A tyrosine sits on a loop of the target, an archaeal LAGLIDADG homing endonuclease domain-containing protein, with an arginine and a lysine directly after it. A 91-residue helical minibinder is modelled against this site. All structures and binding outcomes described here are computed, and none comes from an experiment.

Target sequence: MKKGVYFVKSLEEDFISKTLKGKRKVDFQKVEDMMKNKTIRLNTKSFGRKRRLSCTILHKNYLKTYRPQGIIFQTKNNPEYISPFDMVLLSDTKNIIVQYYRIKNNIHFYYNHQLIPGFERFLFRDFNKMIKKYPSPESAWKDVNKFRISHGHKELSKKKYRLVEYNEAVFHKNLKIKPIALFGYRKSSREKARKVGLPHFISTKKFYEKNRKS

Starting binder sequence: MASEEDREYEEYLERIRRELEEAAEDLIELMREDDLSPEEKLEIVEDVIWEYGGDGEGDLEYFYEELEKNPDEALEIAIRFIRMLIRRLGE

Computed backbone of the complex, before any changes:
């Protein structure tokens, strides 16, 4: 099996729904621009997270992504941090915003609301270290619930397990990429892959299975 | 002149409705694919419910409850669910 770190940027509106609505539309052309420029640009519309890209790193135990379509790529850029799950799981309050910060060297701290103490234990700079601590979503699930109980919250219902089945790798700059494949169940994802000259897979699981065997 | 923001919002809702209709059609066609196992098809259905569900986790829980009652009707339940989402948007 060839070693490679594969990243996923799941695309809701870049494939199928960023259409003529409003001036923020991302049309059929955006994937073509990513291919032409070898770059994923920052999303400037995220509340409290301006100029950030959220991706997922594929691993045999982390094959889910936030959305069922997107681009699979490689990059030499380093993420700002990696988290084994969606950080909204740490608290029941809807007003808790996960704080993203660096400690040194012109790092800007963005605070929207009060911190959840100790959340930094779920932030990693090295994916291998994250996988050692959280080798599977089940291990992440156990630690999230322990953290929640220690902060006076109830354990999560099992219906929220989906939120620990993907990890987050977060970048603070436009991301230089080597495009590898598109994935998605929709006909539009297959058609777009053909147009930009990339392989197409129905899912990240199918991509992983083929690339594990080759 | 009527509010441009109101028109843009209505066009956005119509686009989302069309996306759900196309997703339902793509799902129906996916049921005919021979190179996907029933389990692989079910996983795709779960992801679609997750992406388009209005209540997110609640809609997925409802799907699993219906699947437990009728385990050999999983894809039919999923298609009914997607069509129900389309109706919600039209209301």
């Amino acid at each position: 099996m060839k070693k490679g770190v594969y990243f996923v940027k799941s695309l809701e509106e870049d494939f199928i729904s960023k259409t003529l609505k409003g001036k923020r539309k991302v049309d059929f052309q955006k994937v073509e621009d990513m291919m032409k420029n070898k770059t994923i640009r920052l999303n400037t519309k995220s509340f409290g997270r301006k100029r950030r890209l959220s991706c997922t790193i594929l691993h045999k135990n982390y094959l889910k992504t936030y959305r069922p379509q997107g681009i699979i790529f490689q990059t030499k850029n380093n993420p700002e941090y990696i988290s084994p799950f969606d950080m909204v799981l740490l608290s029941d309050t809807k007003n808790i915003i996960v704080q993203y910060y660096r400690i040194k060297n012109n790092i800007h701290f963005y605070y929207n609301h009060q911190l959840i103490p100790g959340f930094e234990r779920f932030l990693f700079r090295d994916f291998n270290k994250m996988i050692k601590k959280y080798p599977s979503p089940e291990s992440a699930w156990k630690d999230v619930n322990k953290f929640r109980i220690s902060h006076g919250h109830k354990e999560l219902s099992k219906k929220k397990y989906r939120l620990v089945e993907y990890n987050e790798a977060v970048f603070h700059k436009n991301l230089k990429i080597k495009p590898i494949a598109l994935f998605g169940y929709r006909k539009s994802s297959r058609e777009k892959a053909r147009k930009v000259g990339l392989p197409h897979f129905i899912s990240t699981k199918k991509f992983y299975e083929k690339n594990r065997k080759s | 002149m009527a509010s441009e923001e109101d028109r843009e919002y209505e066009e956005y809702l119509e686009r989302i409705r069309r996306e759900l209709e196309e997703a339902a059609e793509d799902l129906i066609e996916l049921m005919r694919e021979d190179d996907l196992s029933p389990e692989e098809k079910l996983e795709i259905v779960e992801d679609v419910i997750w992406e388009y569900g209005g209540d997110g986790e609640g809609d997925l829980e409802y799907f699993y409850e219906e699947l437990e009652k009728n385990p050999d009707e999983a894809l039919e339940i999923a298609i009914r669910f997607i069509r129900m989402l389309i109706r919600r948007l039209g209301e």

The tyrosine is target Tyr185, and the binder's first two helices lie against it. Every mutation is in the binder, and each variant is built from and compared with the best design so far.

## Variant 1

Predicted binding under Asp26→Leu + Glu57→Lys is severely impaired. Asp26, in helix 1, rests against target Tyr185 and Arg186, forms a salt bridge with Arg186 and accepts a hydrogen bond from the Lys187 backbone. Leucine can make neither polar interaction. The other mutation puts a positive loop residue beside target Lys160. The variant cannot be placed reliably on the target.

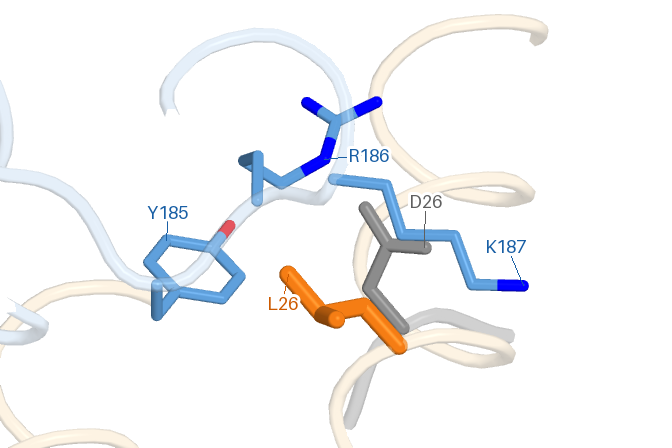
Asp26→Leu overlaid on the earlier pose near target Tyr185, Arg186 and Lys187, with the old side chain gray, the new one orange and target residues blue. Each close-up shows one of several predicted models, with close polar atoms joined by dashes; some don't hold up in repeat predictions, and the text doesn't count them.

## Variant 2

Predicted affinity for the Trp50→Glu variant goes down. Trp50, in helix 2, lies against target Leu163 and donates a hydrogen bond to the Tyr66 backbone. Glutamate offers neither a broad nonpolar face nor a donor, which may explain why no dependable binding mode emerges.

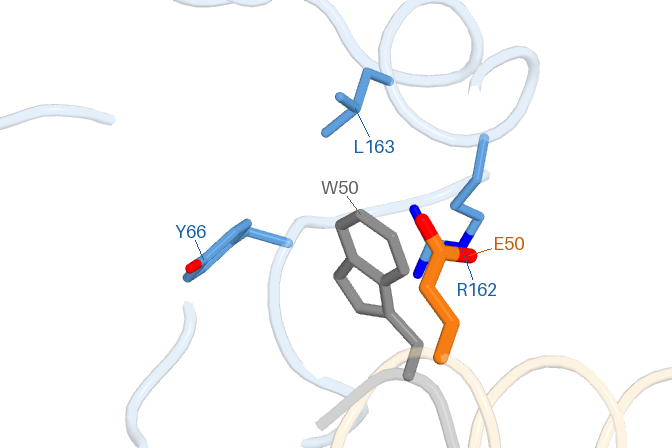
Trp50→Glu overlaid on the earlier pose near target Tyr66, Arg162 and Leu163.

## Variant 3

The Ala23→Tyr variant is predicted to perform far worse than the best design so far. Ala23, in helix 1, sits directly against target Arg186. The variant's position is uncertain, but an aromatic ring probably needs more room than this close approach allows.

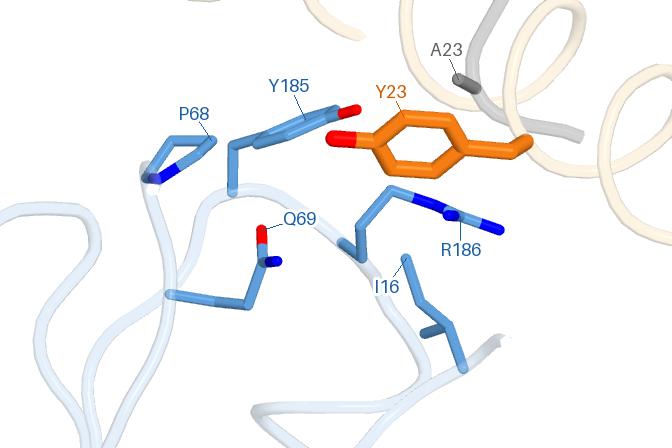
Ala23→Tyr overlaid on the earlier pose near target Ile16, Tyr185 and Arg186.

## Variant 4

Modelled binding under Tyr12→Gln + Ile44→Trp is greatly weakened, and no convincing complex forms. Tyr12, in helix 1, has no consistent target contact at this stage, whereas Ile44, in helix 2, meets target Tyr185. Tryptophan may crowd that ring, although either mutation could be responsible.

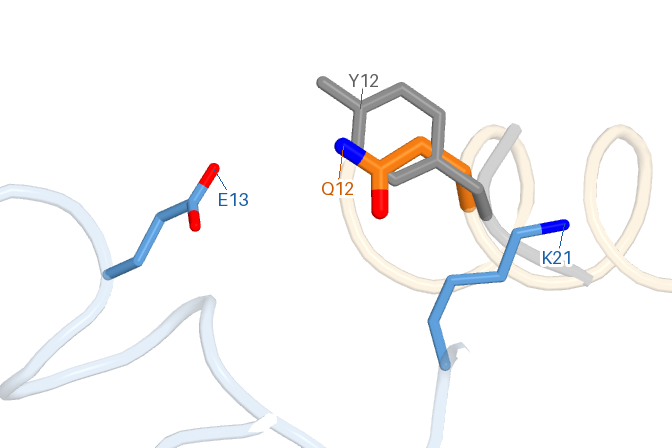
Tyr12→Gln overlaid on the earlier pose near target Glu13 and Lys21.

## Variant 5

Predicted affinity for the Asp26→Leu variant falls steeply, again without a reliable placement. This mutation alone therefore suffices to cause a loss like that in variant 1. The likely reason is that leucine, though similar to aspartate in shape, has no carboxylate to engage target Arg186 and the Lys187 backbone.

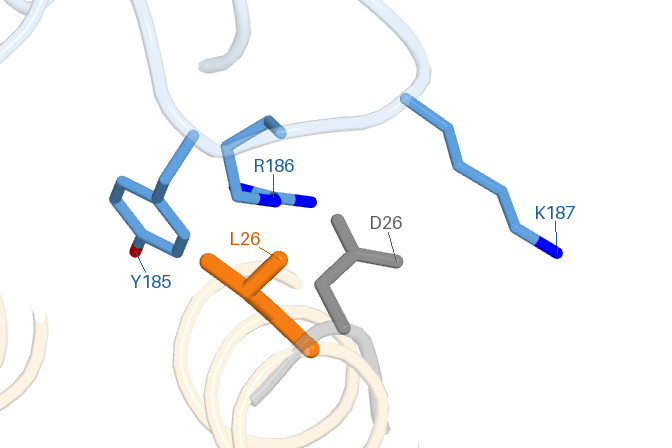
Asp26→Leu overlaid on the earlier pose near target Tyr185, Arg186 and Lys187.

## Variant 6

The Glu4→Phe + Glu22→Ser variant is predicted to far outperform the best design so far, and both mutations are carried forward. In helix 1, Ser22 replaces a salt bridge to target Arg186 with a hydrogen bond, while position 4 makes no steady contact before or after. Binder Gly53 gains a backbone hydrogen bond to target Lys21. Serine may relieve crowding among the acids around Arg186, but the contacts do not clearly explain so large a gain, and neither mutation is tested alone.

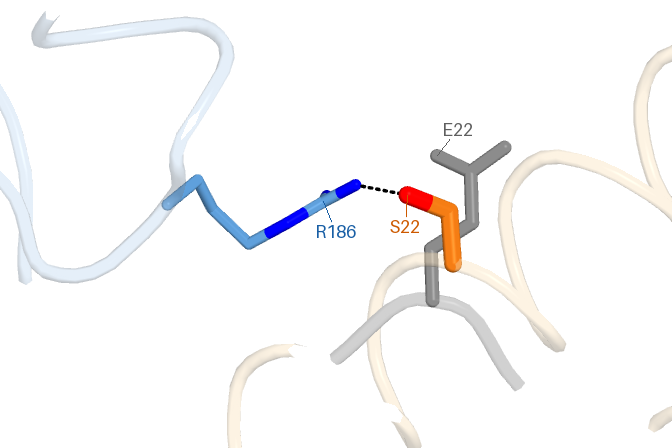
Glu22→Ser beside target Arg186.

## Variant 7

Computed binding under Arg88→Ser + Leu89→Thr is strongly impaired, leaving the binder's placement unresolved. Both residues are in helix 4, where Arg88 has no stable target contact and Leu89 only grazes target Leu20. Such sparse contacts do not account for the loss. Serine and threonine favor helices less, so the binder's own fold may suffer.

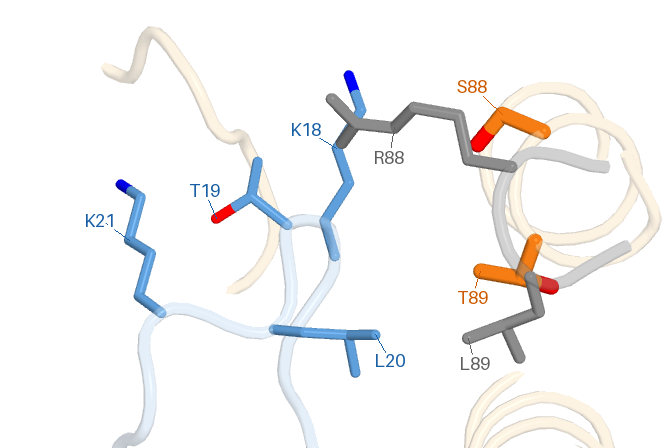
Arg88→Ser + Leu89→Thr near target Lys18, Thr19, Leu20 and Lys21.

## Variant 8

Predicted affinity for the Asp26→Gln + Glu40→Gly variant drops sharply, and no trustworthy pose is found. Glutamine can still form hydrogen bonds but lacks the charge that pairs Asp26 with target Arg186. Glycine removes a salt bridge to target Lys206 and a contact with Lys205, and may loosen helix 2. Both changes plausibly contribute.

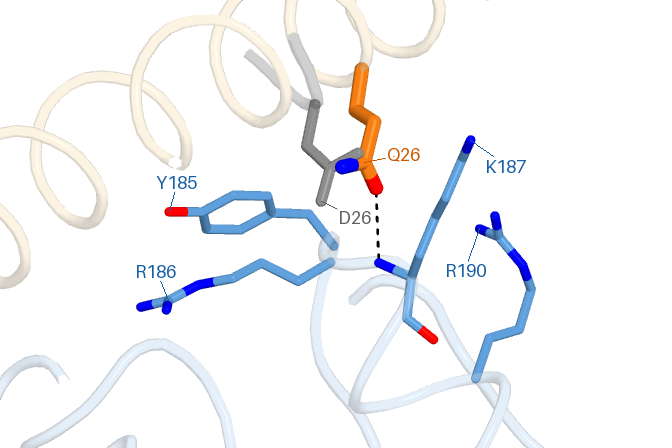
Asp26→Gln near target Tyr185, Arg186, Lys187 and Arg190.

## Variant 9

The Asp47→Lys + Tyr52→Phe variant is predicted to perform on par with the best design so far and is not kept. In helix 2, Lys47 exchanges a salt bridge to target Lys64 for hydrogen bonds to the Thr65 and Leu163 backbones, and stays against Pro68. Phe52 still touches target Ile16 but loses the tyrosine's hydrogen bonds to Glu13 and Tyr185, along with its packing against Glu13 and Phe15. A gain and a loss may be cancelling.

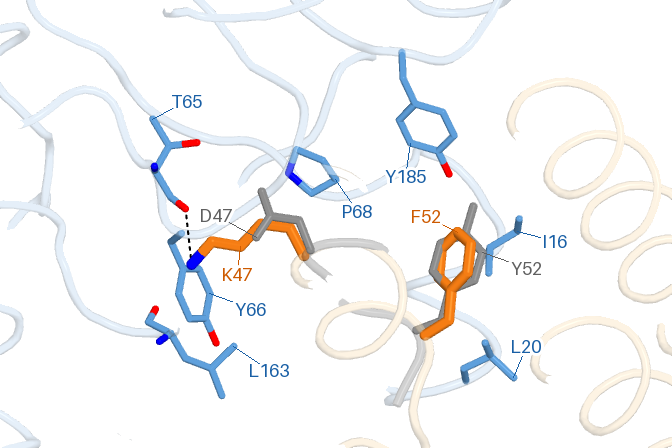
Asp47→Lys + Tyr52→Phe among target Ile16, Thr65, Pro68, Leu163 and Tyr185.

## Variant 10

Expected binding under Asp26→Gln + Trp50→Tyr is much poorer, with no well-defined complex. Tyrosine keeps an aromatic ring where Trp50 meets target Leu163, albeit a smaller one, and glutamine again removes the charge facing Arg186. The earlier results make position 26 a suspect, but they leave open whether Tyr50 is tolerated.

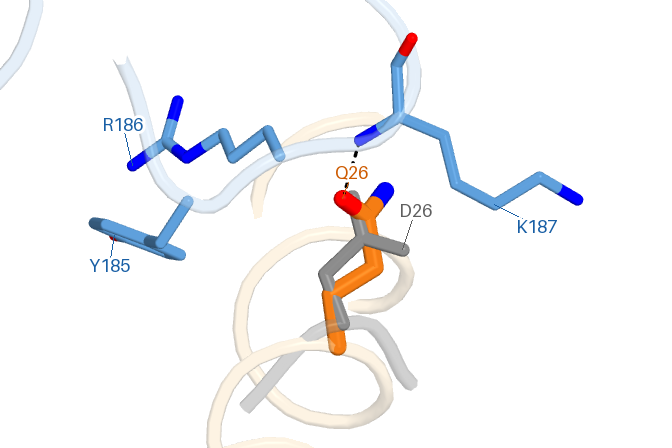
Asp26→Gln near target Tyr185, Arg186 and Lys187.

## Variant 11

Predicted affinity for the Tyr12→Lys + Glu19→Phe variant goes down markedly. In helix 1, Tyr12 now touches and hydrogen-bonds to target Thr19, and lysine loses that hold. Phe19 spreads across target Glu13, Phe15 and Ile16 but gives up the salt bridge to Arg186. Binder Tyr52 also loses its hydrogen bond to target Glu13 and its contact with target Ile16, suggesting that the new ring displaces a useful neighbor.

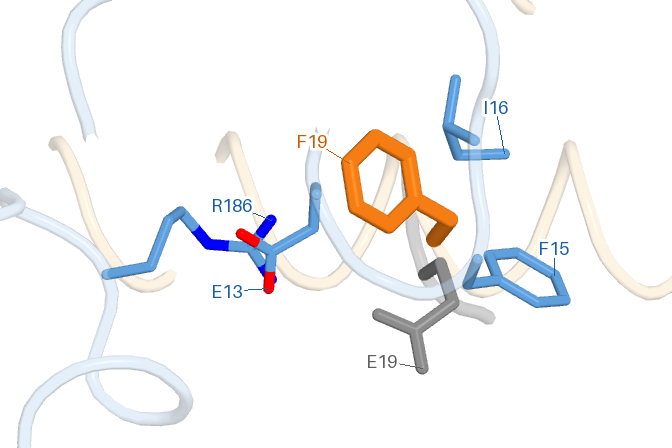
Glu19→Phe near target Glu13, Phe15, Ile16 and Arg186.

## Variant 12

The Asp26→Glu + Asp59→Leu variant is predicted to fall far short of the best design so far and has no reliable pose. Glutamate keeps the charge but extends it by a methylene, perhaps too far to meet both target Arg186 and the Lys187 backbone. Asp59 has no steady target contact, yet leucine could disturb its loop, so a need for the shorter acid remains an inference.

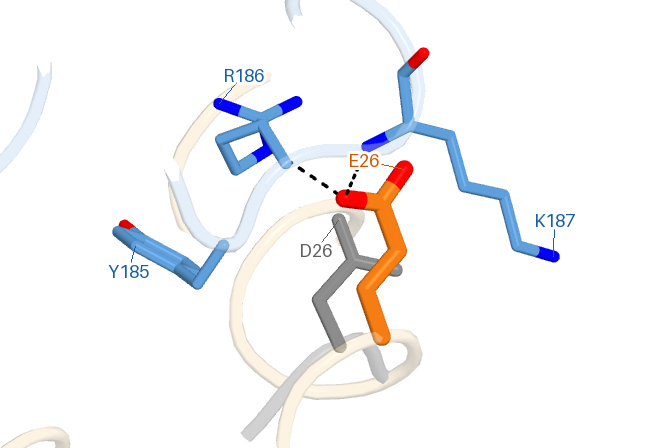
Asp26→Glu near target Tyr185, Arg186 and Lys187.

## Variant 13

Predicted binding under Asp35→Ser + Gly54→Glu is heavily impaired. Loop residue 35 keeps its backbone hydrogen bond to target Lys206. In helix 2, Gly54 brushes target Lys21, and its replacement finds no steady partner. Elsewhere, binder Tyr12 loses its packing against target Thr19 and binder Tyr52 its hydrogen bond to target Glu13. The cause may be an indirect shift, since the mutated residues lose little themselves.

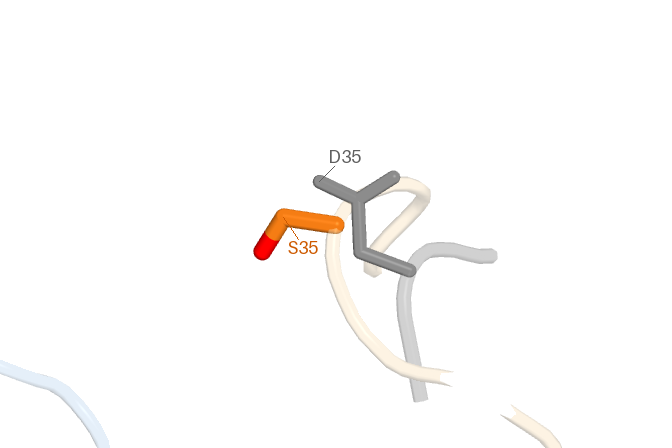
Asp35→Ser, with no target residue close enough to be drawn.

## Variant 14

Predicted affinity for the Gly54→Glu + Asp55→Leu variant goes up, and both helix 2 mutations are retained. Glu54 now forms a salt bridge with target Arg67. Asp55 only skims target Lys23, and Leu55 instead lightly touches Phe15. Binder Glu43 gains a salt bridge to target Lys205. The contrast with variant 13 suggests that the value of Glu54 depends on its context, perhaps on removing the adjacent acid.

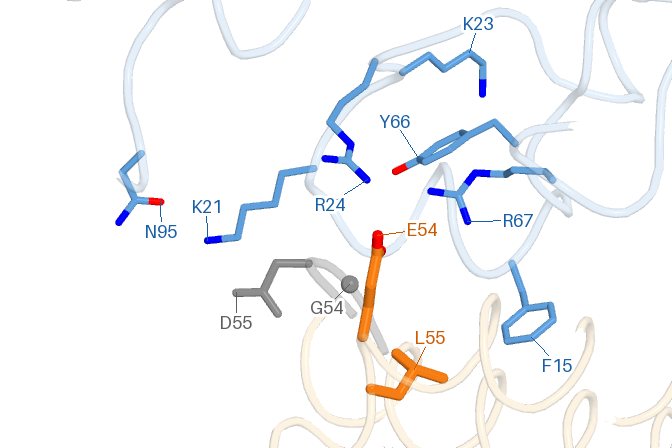
Gly54→Glu + Asp55→Leu near target Phe15, Lys21, Lys23, Arg24 and Arg67.

## Variant 15

The Asp47→Lys variant is predicted to perform better than the best design so far and takes its place. Lysine gives up salt bridges to target Lys64 and Arg162, keeps the Pro68 contact and hydrogen-bonds to the Thr65 and Leu163 backbones. Its long chain and terminal amine seem to suit these carbonyls despite the positive surroundings.

Binder Leu20 gains contact with target Phe15, and binder Asp26 and Leu30 with target Tyr185. Binder Glu19 and Glu43 lose their salt bridges, and Trp50 its hydrogen bond. The net gain suggests that Tyr52→Phe offset a benefit in variant 9, although the backgrounds differ.

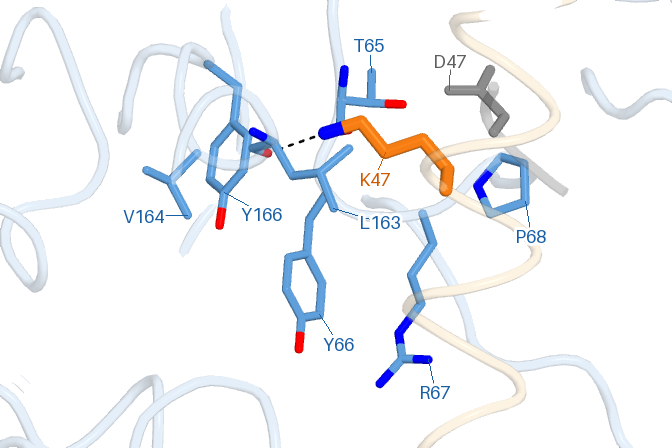
Asp47→Lys near target Thr65, Tyr66, Pro68 and Leu163.

## Variant 16

Modelled binding under Glu19→Ala + Glu43→Gln is greatly impaired. Position 19 still touches target Phe15, and position 43, in helix 2, still touches target Lys64. The losses occur elsewhere, as binder Leu30 leaves target Tyr185, binder Glu54 leaves target Leu20, and binder Tyr52 stops hydrogen-bonding to target Arg186. Removing negative charge may weaken attraction to this basic surface even where no salt bridge is present.

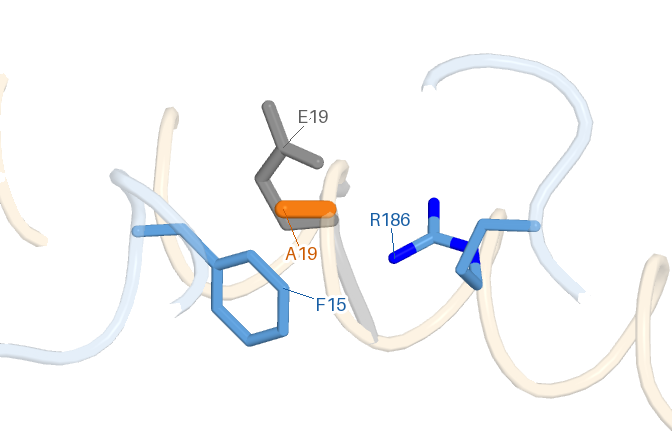
Glu19→Ala near target Phe15 and Arg186.

## Variant 17

Predicted affinity for the Asp35→Glu + Leu55→Ile variant declines steeply. Position 35 again keeps its backbone bond to target Lys206. Leu55 now lies against target Ile16 and Thr19, and isoleucine, which branches closer to the backbone, loses these contacts. Binder Leu30 also leaves target Tyr185, and binder Tyr52 loses its bond to target Glu13. Side-chain shape at 55 may matter, though both tested replacements of Asp35 also accompany large losses.

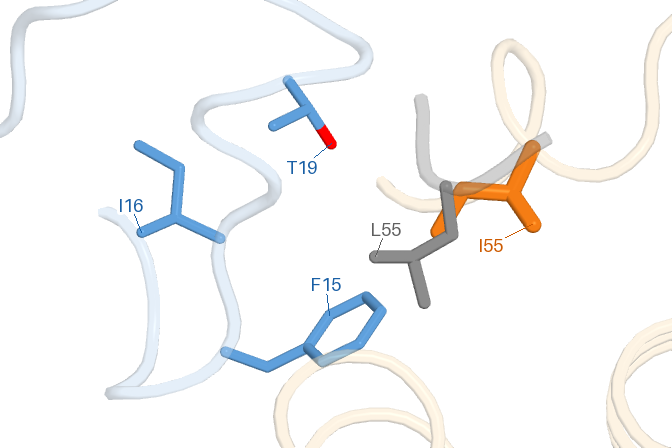
Leu55→Ile near target Phe15, Ile16 and Thr19.

## Variant 18

The Glu51→Ile + Glu68→Ile variant is predicted to perform far worse than the best design so far. Despite lying near the like charge of target Glu13, Glu51 in helix 2 hydrogen-bonds to that residue's backbone and to Gln69, pairs with Arg67 and touches Ile16. Isoleucine offers only nonpolar contact with target Tyr66 and Arg67. In helix 3, Ile68 meets target Lys159 more fully than glutamate does. Salt bridges are gained and lost elsewhere, but the broken polar network at 51 is the likeliest cause.

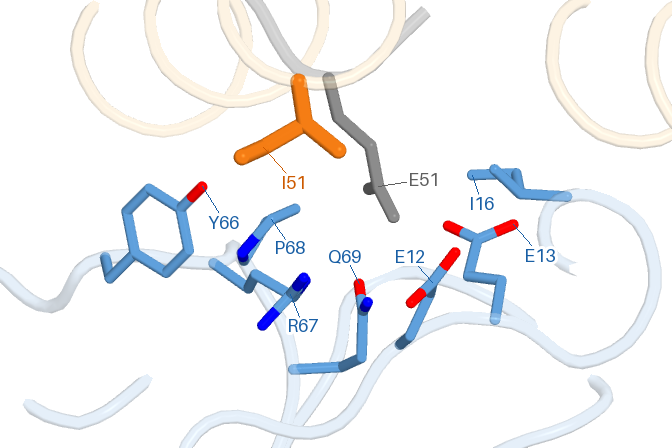
Glu51→Ile near target Glu13, Ile16, Tyr66, Arg67 and Gln69.

## Final design and target preferences

The best design overall is variant 15, carrying Glu4→Phe + Glu22→Ser + Asp47→Lys + Gly54→Glu + Asp55→Leu. It is predicted to bind far better than the starting design, with a confidently modelled interface.

Final binder sequence: MASFEDREYEEYLERIRRELESAAEDLIELMREDDLSPEEKLEIVEKVIWEYGELGEGDLEYFYEELEKNPDEALEIAIRFIRMLIRRLGE

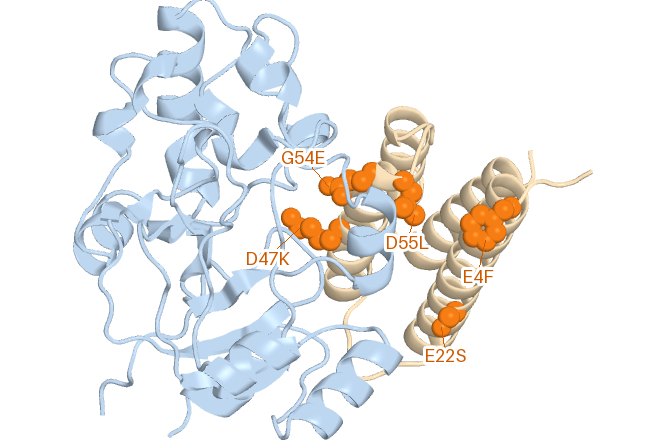
The final complex, with the target pale blue, the binder pale orange and side chains that differ from the start as orange spheres.

At the target's Tyr185–Lys187 segment, the predictions favor aspartate at binder position 26, a small residue at 23 and, less certainly, serine at 22. Binder Leu27, Leu30, Ile44 and Val48 provide an aliphatic surface for the tyrosine ring. Along helix 2, they favor a lysine at 47 that reaches target backbone carbonyls, tryptophan at 50 against target Leu163, and glutamates at 51 and 54 facing target Arg67, with Glu54 also reaching Arg24. The target helix bearing Phe15, Ile16 and Thr19 appears to suit binder Tyr12, Tyr52 and Leu55.

The clearest changes to avoid, each tested alone, are leucine at 26, tyrosine at 23 and glutamate at 50. Paired mutations also argue against removing the acids at 19, 40, 43 and 51, enlarging Ile44, or altering Asp35 and the end of helix 4. The predictions thus favor a largely acidic partner for this basic site, with closely fitted nonpolar side chains and a lysine where backbone carbonyls can receive it.